# Editing a nanobody against a Slackia antidote protein

The target was a putative addiction module antidote protein from Slackia, possibly just one domain of it.

Target sequence: MRTKFTSWDIQEYLKTEEDIADYLNAAIEENDPEFLQVALGDIARARGMMELSRQTGLSREHLYRALSKDGNPRIKTVEKILDALGVEMVFRKKSPKGKSADSVM

Starting nanobody, numbered sequentially rather than by an antibody scheme: QVQLVESGGRLVQTGGSLRLSCAASGDTSSIKFMGWFRQAPGKEREFVAAISRAGKFTYYADSVAGRFTISRDNAKNTVALQMNSLKPEDTAIYYCAAQLKYGGVSSFVYWGQGTQVTVSS

Backbone model:
């Protein structure tokens, strides 16, 4: 059973489309192949799985499975989720290591 | 299977600074966030700060924003809390905690034993 004093939730920080985009971009910077999927899961729970299901046309069961530890969502599934969230994927050229101050954040 | 050990708590004067450290061992790849919570006498444990496993995200409670800095040393699997401009209200037991990637919403499931910080007037 969750209690008040052990509760901290990233959902408090995922209110706007800008917040969502920032979280997803930073999740990529974690250099952890699972973190993007974890971040999508956090955002889906903040939005509400039923609402996201309605917006994507994917069943709630499909969303839970895709965003689970063992999930391996297809790129088309990820694109549907991102579209429903009001964000888009963009690509930039990979660059050499940036400033050391930026790498400490 | 993550073990957390805090260190660095002690008595300091108002306006002073203190650095807490938390060493993590075990299956640290399962961690989404490391965090600090604190519990003052007679109060509920409250959130202080959180940092992502690779250190790219930091979050702070309003009461400590601008005074405390959470950071990671990934080479040593440690998380630090630099506490500046300390006030008597910061007196508490400070706990290091870890949240799992897939452990459910808001679940900090691994906890250290705590380290006492006392700020005298």

Every structure and outcome here is a model's prediction, and none has been checked by experiment.

Round 1. The first swap was S106A, in the binder's CDR3. The serine lay against target D9 and hydrogen-bonded to it and to the backbone of W8. The S106A variant was predicted to bind on par with the starting design, which remained the running best. Alanine only brushed target T6, W8 and D9, so the serine's hydrogen bonds seemed to add little, perhaps because water could serve those polar groups equally well.

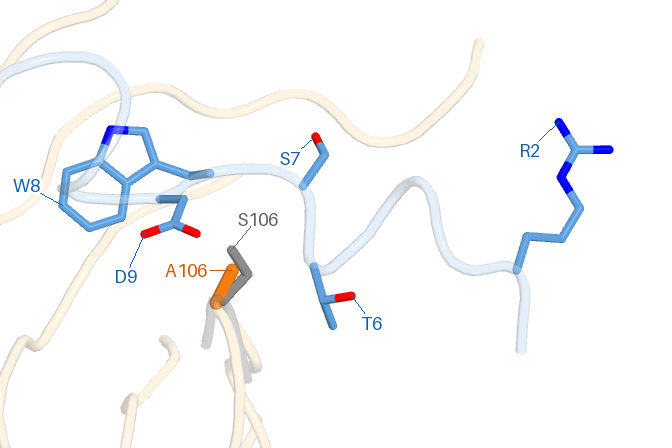
S106A near target T6, W8 and D9, with the old side chain in gray, the new one in orange and target residues in blue. Only one of the repeated predictions is pictured each time, with dashes for its possible hydrogen bonds; the text follows the consensus of the predictions, so the two can differ.

Round 2. Next came S52K+Y102D. In CDR2, S52 donated a hydrogen bond to target E30, while in CDR3, Y102 rested on target V38, S68 and K69. With both swaps in place, predicted binding fell, and the pair was dropped. The lysine settled on target Y23 and A26 instead of pairing with E30, and the aspartate touched only K69. Binder R53 also switched its salt bridge from target D32 to E30. Nearby opposite charges evidently did not guarantee a useful pairing, though either swap could have caused the decline.

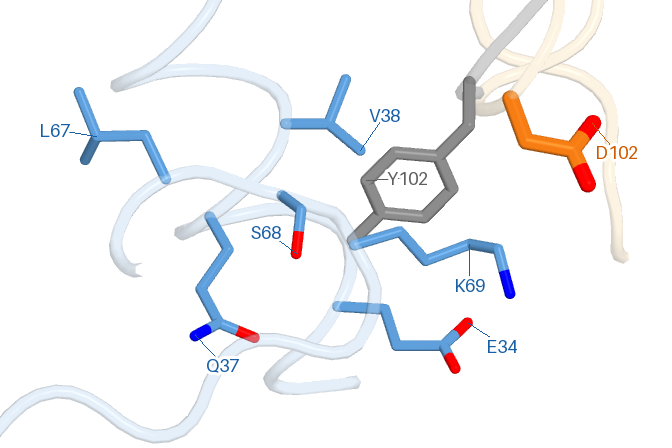
Y102D with target V38, S68 and K69.

Round 3. F57L changed a CDR2 phenylalanine that spread across target Y23, A26, A27, E30 and F35. With leucine swapped in, the design came out a stronger binder in the model and became the running best. Leucine kept only the contacts with Y23 and A26. A smaller footprint does not explain a gain, but a compact hydrophobic side chain may have sat more comfortably on this helical surface than a rigid ring.

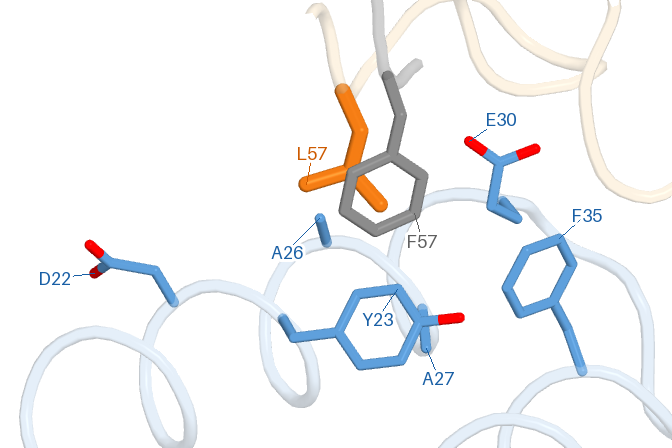
F57L with target Y23, A26, A27, E30 and F35.

Round 4. K101G removed a CDR3 side chain that formed salt bridges with target D32 and E34 and leaned on V38. The K101G variant was expected to bind more weakly than the running best, so lysine stayed. Glycine made no lasting contact. Binder K32 took up a salt bridge with target D32, but gave up its own contacts with F35, V38 and D42. K101 probably mattered both for its charged tip and for the hydrocarbon stem that covered V38.

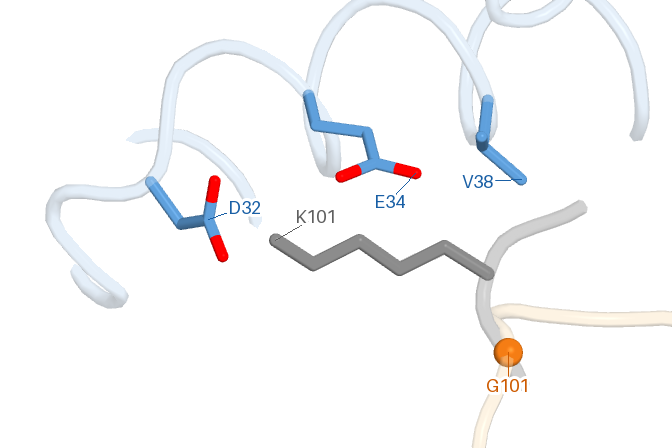
K101G with target D32, E34 and V38.

Round 5. Y102I replaced the CDR3 tyrosine, then lying against target V38 and K69. With isoleucine in place, computed binding dropped, and the swap was set aside. The new residue hardly reached V38, and the whole pose shifted. Binder S52 lost its hydrogen bond to target E30 and binder K101 came off V38, although a few contacts formed elsewhere. The cost may have come from this rearrangement as much as from losing the ring.

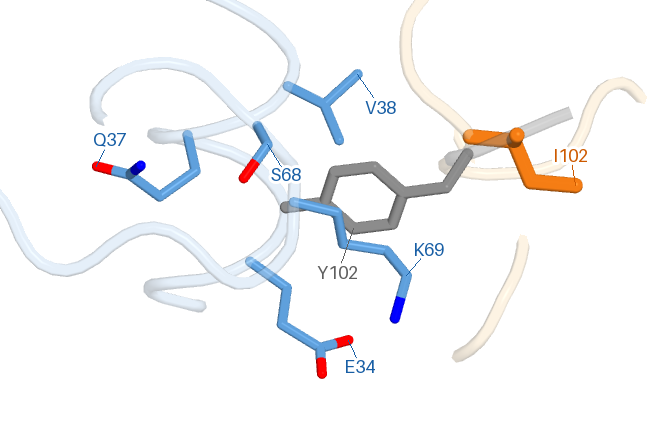
Y102I with target V38, S68 and K69.

Round 6. S107A altered a CDR3 serine that had no persistent contact with the target. Swapping in alanine left a design predicted to bind just like the running best, and it was not adopted. Alanine made no lasting contact either. Binder F37 and F108 picked up contacts with target T6, to no apparent benefit. The hydroxyl at position 107 looked dispensable.

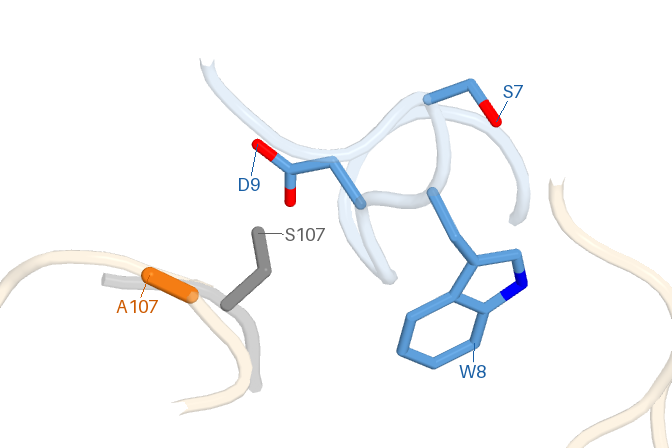
S107A near target S7, W8 and D9.

Round 7. L57W put the largest aromatic side chain where the CDR2 leucine sat on target Y23 and A26. The L57W variant was modelled as binding more weakly than the running best, and leucine was retained. Tryptophan reached target I10, D22 and Y23 but left A26, while binder F37 lost touch with target W8. Since leucine had also beaten phenylalanine, this site seemed to prefer a medium aliphatic side chain to a bulky ring.

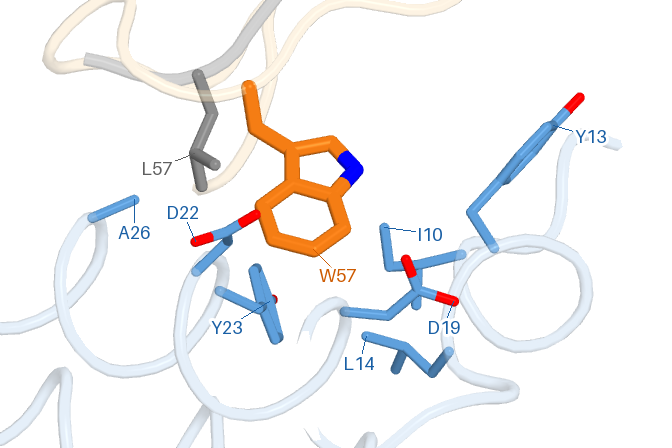
L57W with target I10, D22, Y23 and A26.

Round 8. Y102V+G103A changed neighbors in CDR3. The tyrosine touched target V38 and K69, and the glycine had no regular partner. With the pair in place, predicted binding rose, and both swaps entered the running best. Valine merely grazed target V38 and D42, but the new alanine methyl nestled against V38 and G41. Binder R53 and K56 also gained salt bridges with target E30 and E29, respectively. A helix glycine such as G41 leaves room for a small group to approach closely, which makes the alanine a plausible contributor. Neither swap was tried alone, however, so the credit belonged to the pair.

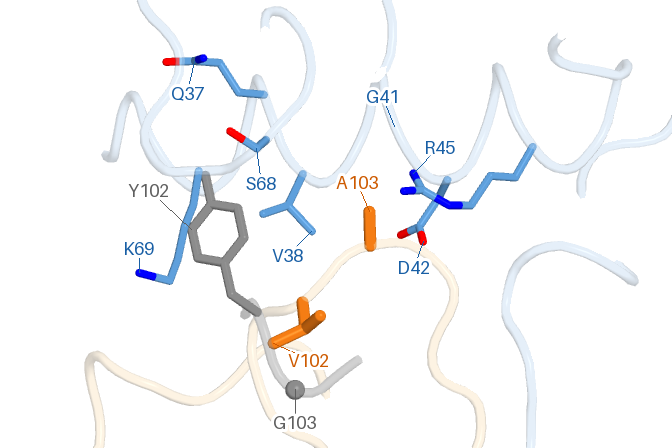
Y102V+G103A with target V38, G41, D42 and K69.

Round 9. R53T+F108Y touched two separate patches. In CDR2, R53 formed salt bridges with target E30 and D32 and lay on F35, while in CDR3, F108 sat against target W8. Swapping in both gave a much weaker binder in the model, and neither was kept. Tyrosine still met W8, but threonine scarcely reached E30. Losing a long, positive side chain from an acidic patch was the likelier cause, although a penalty from the tyrosine hydroxyl could not be excluded.

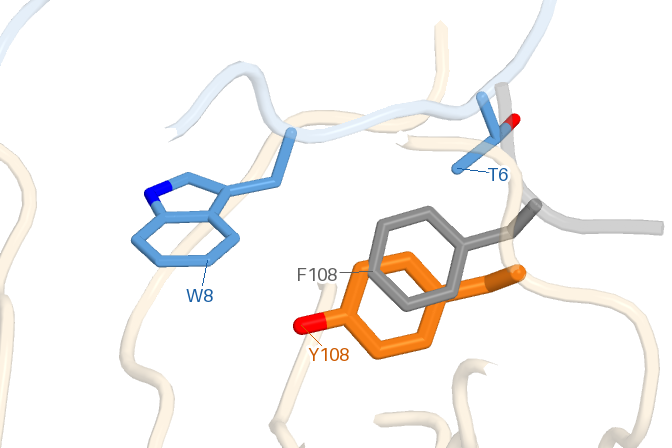
F108Y with target T6 and W8.

Round 10. A54N changed a CDR2 alanine that rested on target E30 and hydrogen-bonded to it through the backbone. The A54N variant was predicted to bind more strongly and took over as the running best. Asparagine preserved those contacts and added a hydrogen bond to the backbone of target A26. Its short amide seemed to have the right reach for that backbone group, which presumably outweighed the loss of packing between binder K56 and target E29.

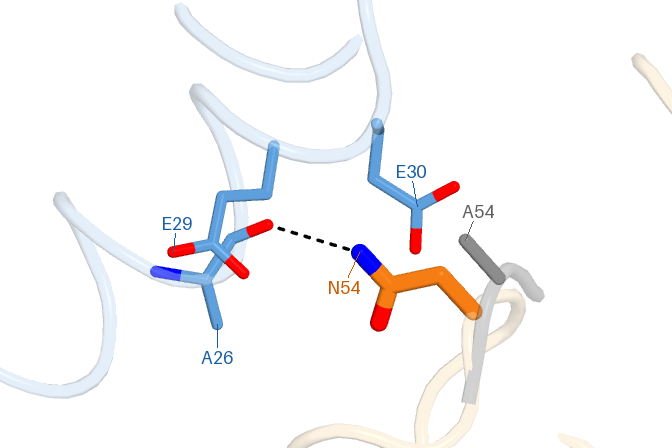
A54N with target A26, E29 and E30.

Round 11. N54K replaced that asparagine, with its contacts to target A26 and E30. With lysine in place, expected binding declined, so asparagine stayed. The E30 contacts survived and binder K56 again lay on target E29, but the hydrogen bond to A26 disappeared. The new lysine formed no salt bridge despite the glutamates nearby. Both alanine and lysine lacked the A26 bond and ranked below asparagine, which supported that bond as the source of the advantage.

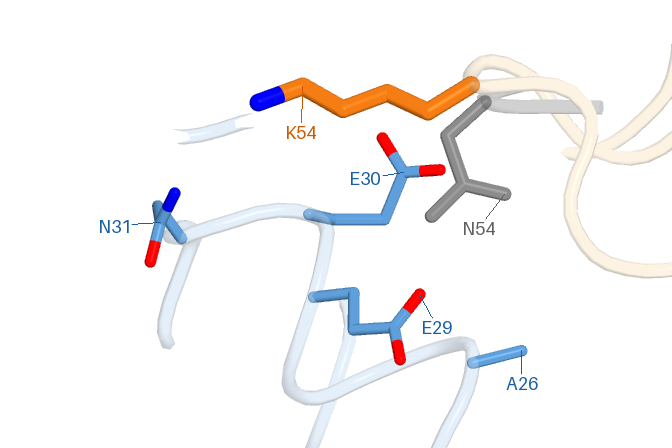
N54K with target A26, E29 and E30.

Round 12. K101R exchanged one positive residue for another in CDR3, where lysine bridged target D32 and E34 and touched F35 and V38. Swapping in arginine produced a weaker predicted binder, and the running best was unchanged. Arginine kept both salt bridges and lay against E34 and F35, but no longer covered V38. Glycine had lost that contact too. Charge alone therefore seemed insufficient, and lysine's slimmer shape may have suited the mixed acidic and hydrophobic surface.

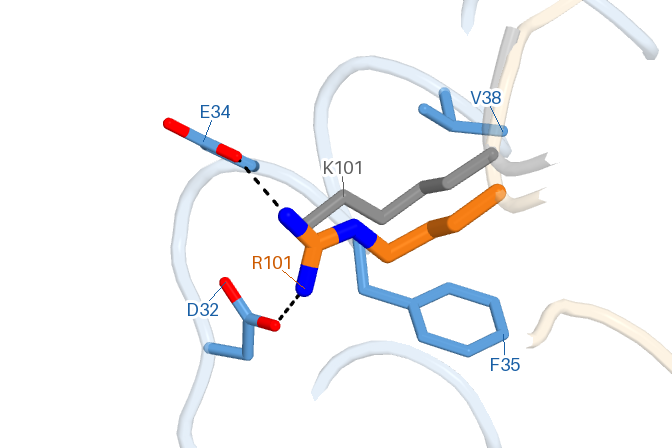
K101R with target D32, E34, F35 and V38.

Round 13. K32Y changed a CDR1 lysine that lay on target F35 and formed a salt bridge with D42. The K32Y variant was computed to bind far more weakly than the running best and was discarded. Tyrosine still touched F35 but could not replace the charge pairing. Binder F33 also lost target I10, and binder R53 lost F35. The ring probably disturbed its neighbors in addition to leaving D42 without its positive partner.

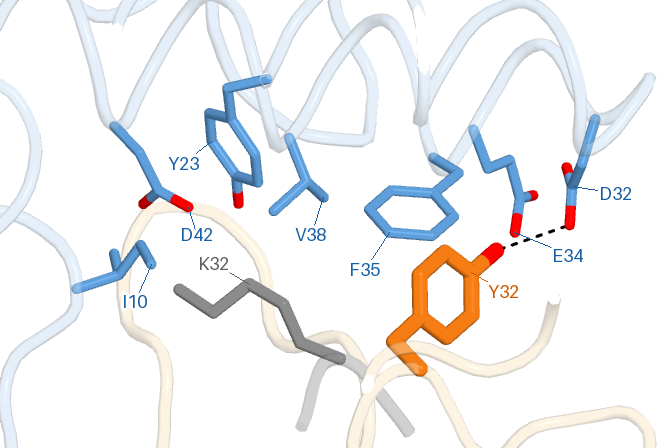
K32Y with target I10, F35, V38 and D42.

Round 14. L57E+S107P combined swaps in CDR2 and CDR3. The leucine sat on target D22, Y23 and A26, while the serine just skimmed target T6 and S7. With both in place, predicted binding fell sharply, and the pair was rejected. The model could not place this binder reliably, so there were no new contacts to interpret. Glutamate would bring negative charge to a hydrophobic spot beside D22. Proline could distort the stretch where binder S106 and F108 made backbone hydrogen bonds to target W8 and T6. Either explanation was plausible.

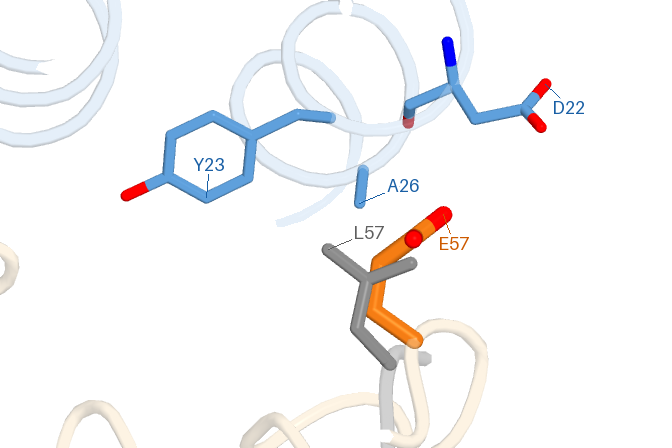
L57E with target D22, Y23 and A26.

Round 15. G104R+F108L made two changes in CDR3. The backbone of G104 hydrogen-bonded to target D42, while F108 lay on target S7 and W8 and shared a backbone hydrogen bond with T6. Swapping in the pair left a far weaker binder in the model, and the running best stood. Arginine lost the D42 bond and only brushed target R45 and Y64, leucine made no lasting contact, and binder A103 came away from target G41. A bulky positive residue near R45 may have displaced the loop, or losing the ring may have loosened its hold on W8. The two effects could not be separated.

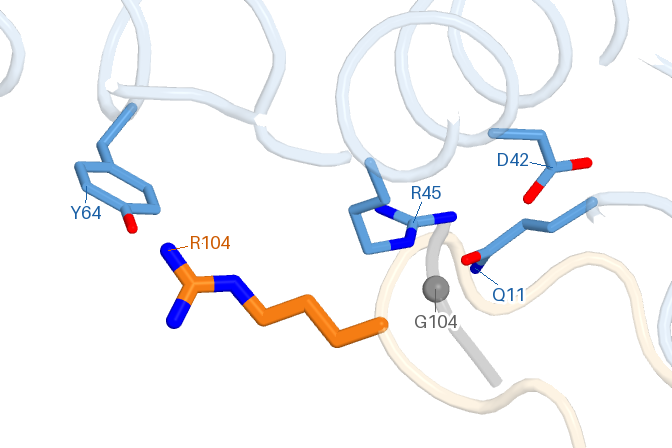
G104R with target D42, R45 and Y64.

Round 16. F33L replaced a CDR1 phenylalanine that touched target W8, I10 and Y23. The F33L variant was predicted to bind much more weakly than the running best and was not carried forward. Leucine reached only W8. Binder A50 also lost W8, and binder F37 lost target T6 and S7. The full ring apparently spanned this hydrophobic cluster and helped seat the residues around it. The same phenylalanine-to-leucine change had helped at position 57, a reminder that the right size depends on the site.

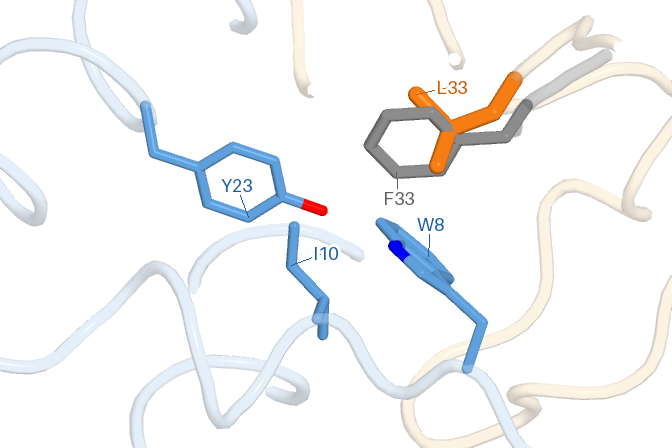
F33L with target W8, I10 and Y23.

The best design overall carried A54N+F57L+Y102V+G103A. It was predicted to bind far better than the starting nanobody, with a confidently modelled interface.

Final sequence: QVQLVESGGRLVQTGGSLRLSCAASGDTSSIKFMGWFRQAPGKEREFVAAISRNGKLTYYADSVAGRFTISRDNAKNTVALQMNSLKPEDTAIYYCAAQLKVAGVSSFVYWGQGTQVTVSS

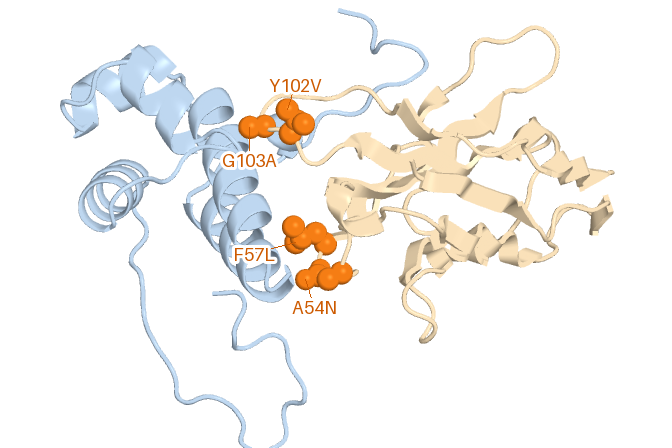
The whole final complex, with the target in pale blue, the binder in pale orange and the side chains that differ from the start as orange spheres.

For this target, the predictions favor hydrophobic cover over W8, I10 and Y23. Binder F33 spans that patch and appears to need its ring, with F47, A50, Y59 and F108 also gathered around W8. At binder position 57, facing target Y23 and A26, they favor leucine over either aromatic residue tried.

They also favor well-placed positive charges on the binder: K32 for target D42, K101 for D32 and E34, and probably R53 for E30 and D32. Position 54 does best with asparagine, which reaches the backbone of target A26. V102 and A103 are favored as a pair beside target V38 and G41, while binder positions 106 and 107 each tolerate alanine.

The changes to avoid are shrinking binder F33, putting tyrosine in place of K32, and replacing K101, even with arginine. Extra lysines near the target's acidic residues brought no predicted benefit. Glutamate at binder position 57, arginine at 104, proline at 107 and replacements for F108 also deserve caution, though each was seen only alongside another swap.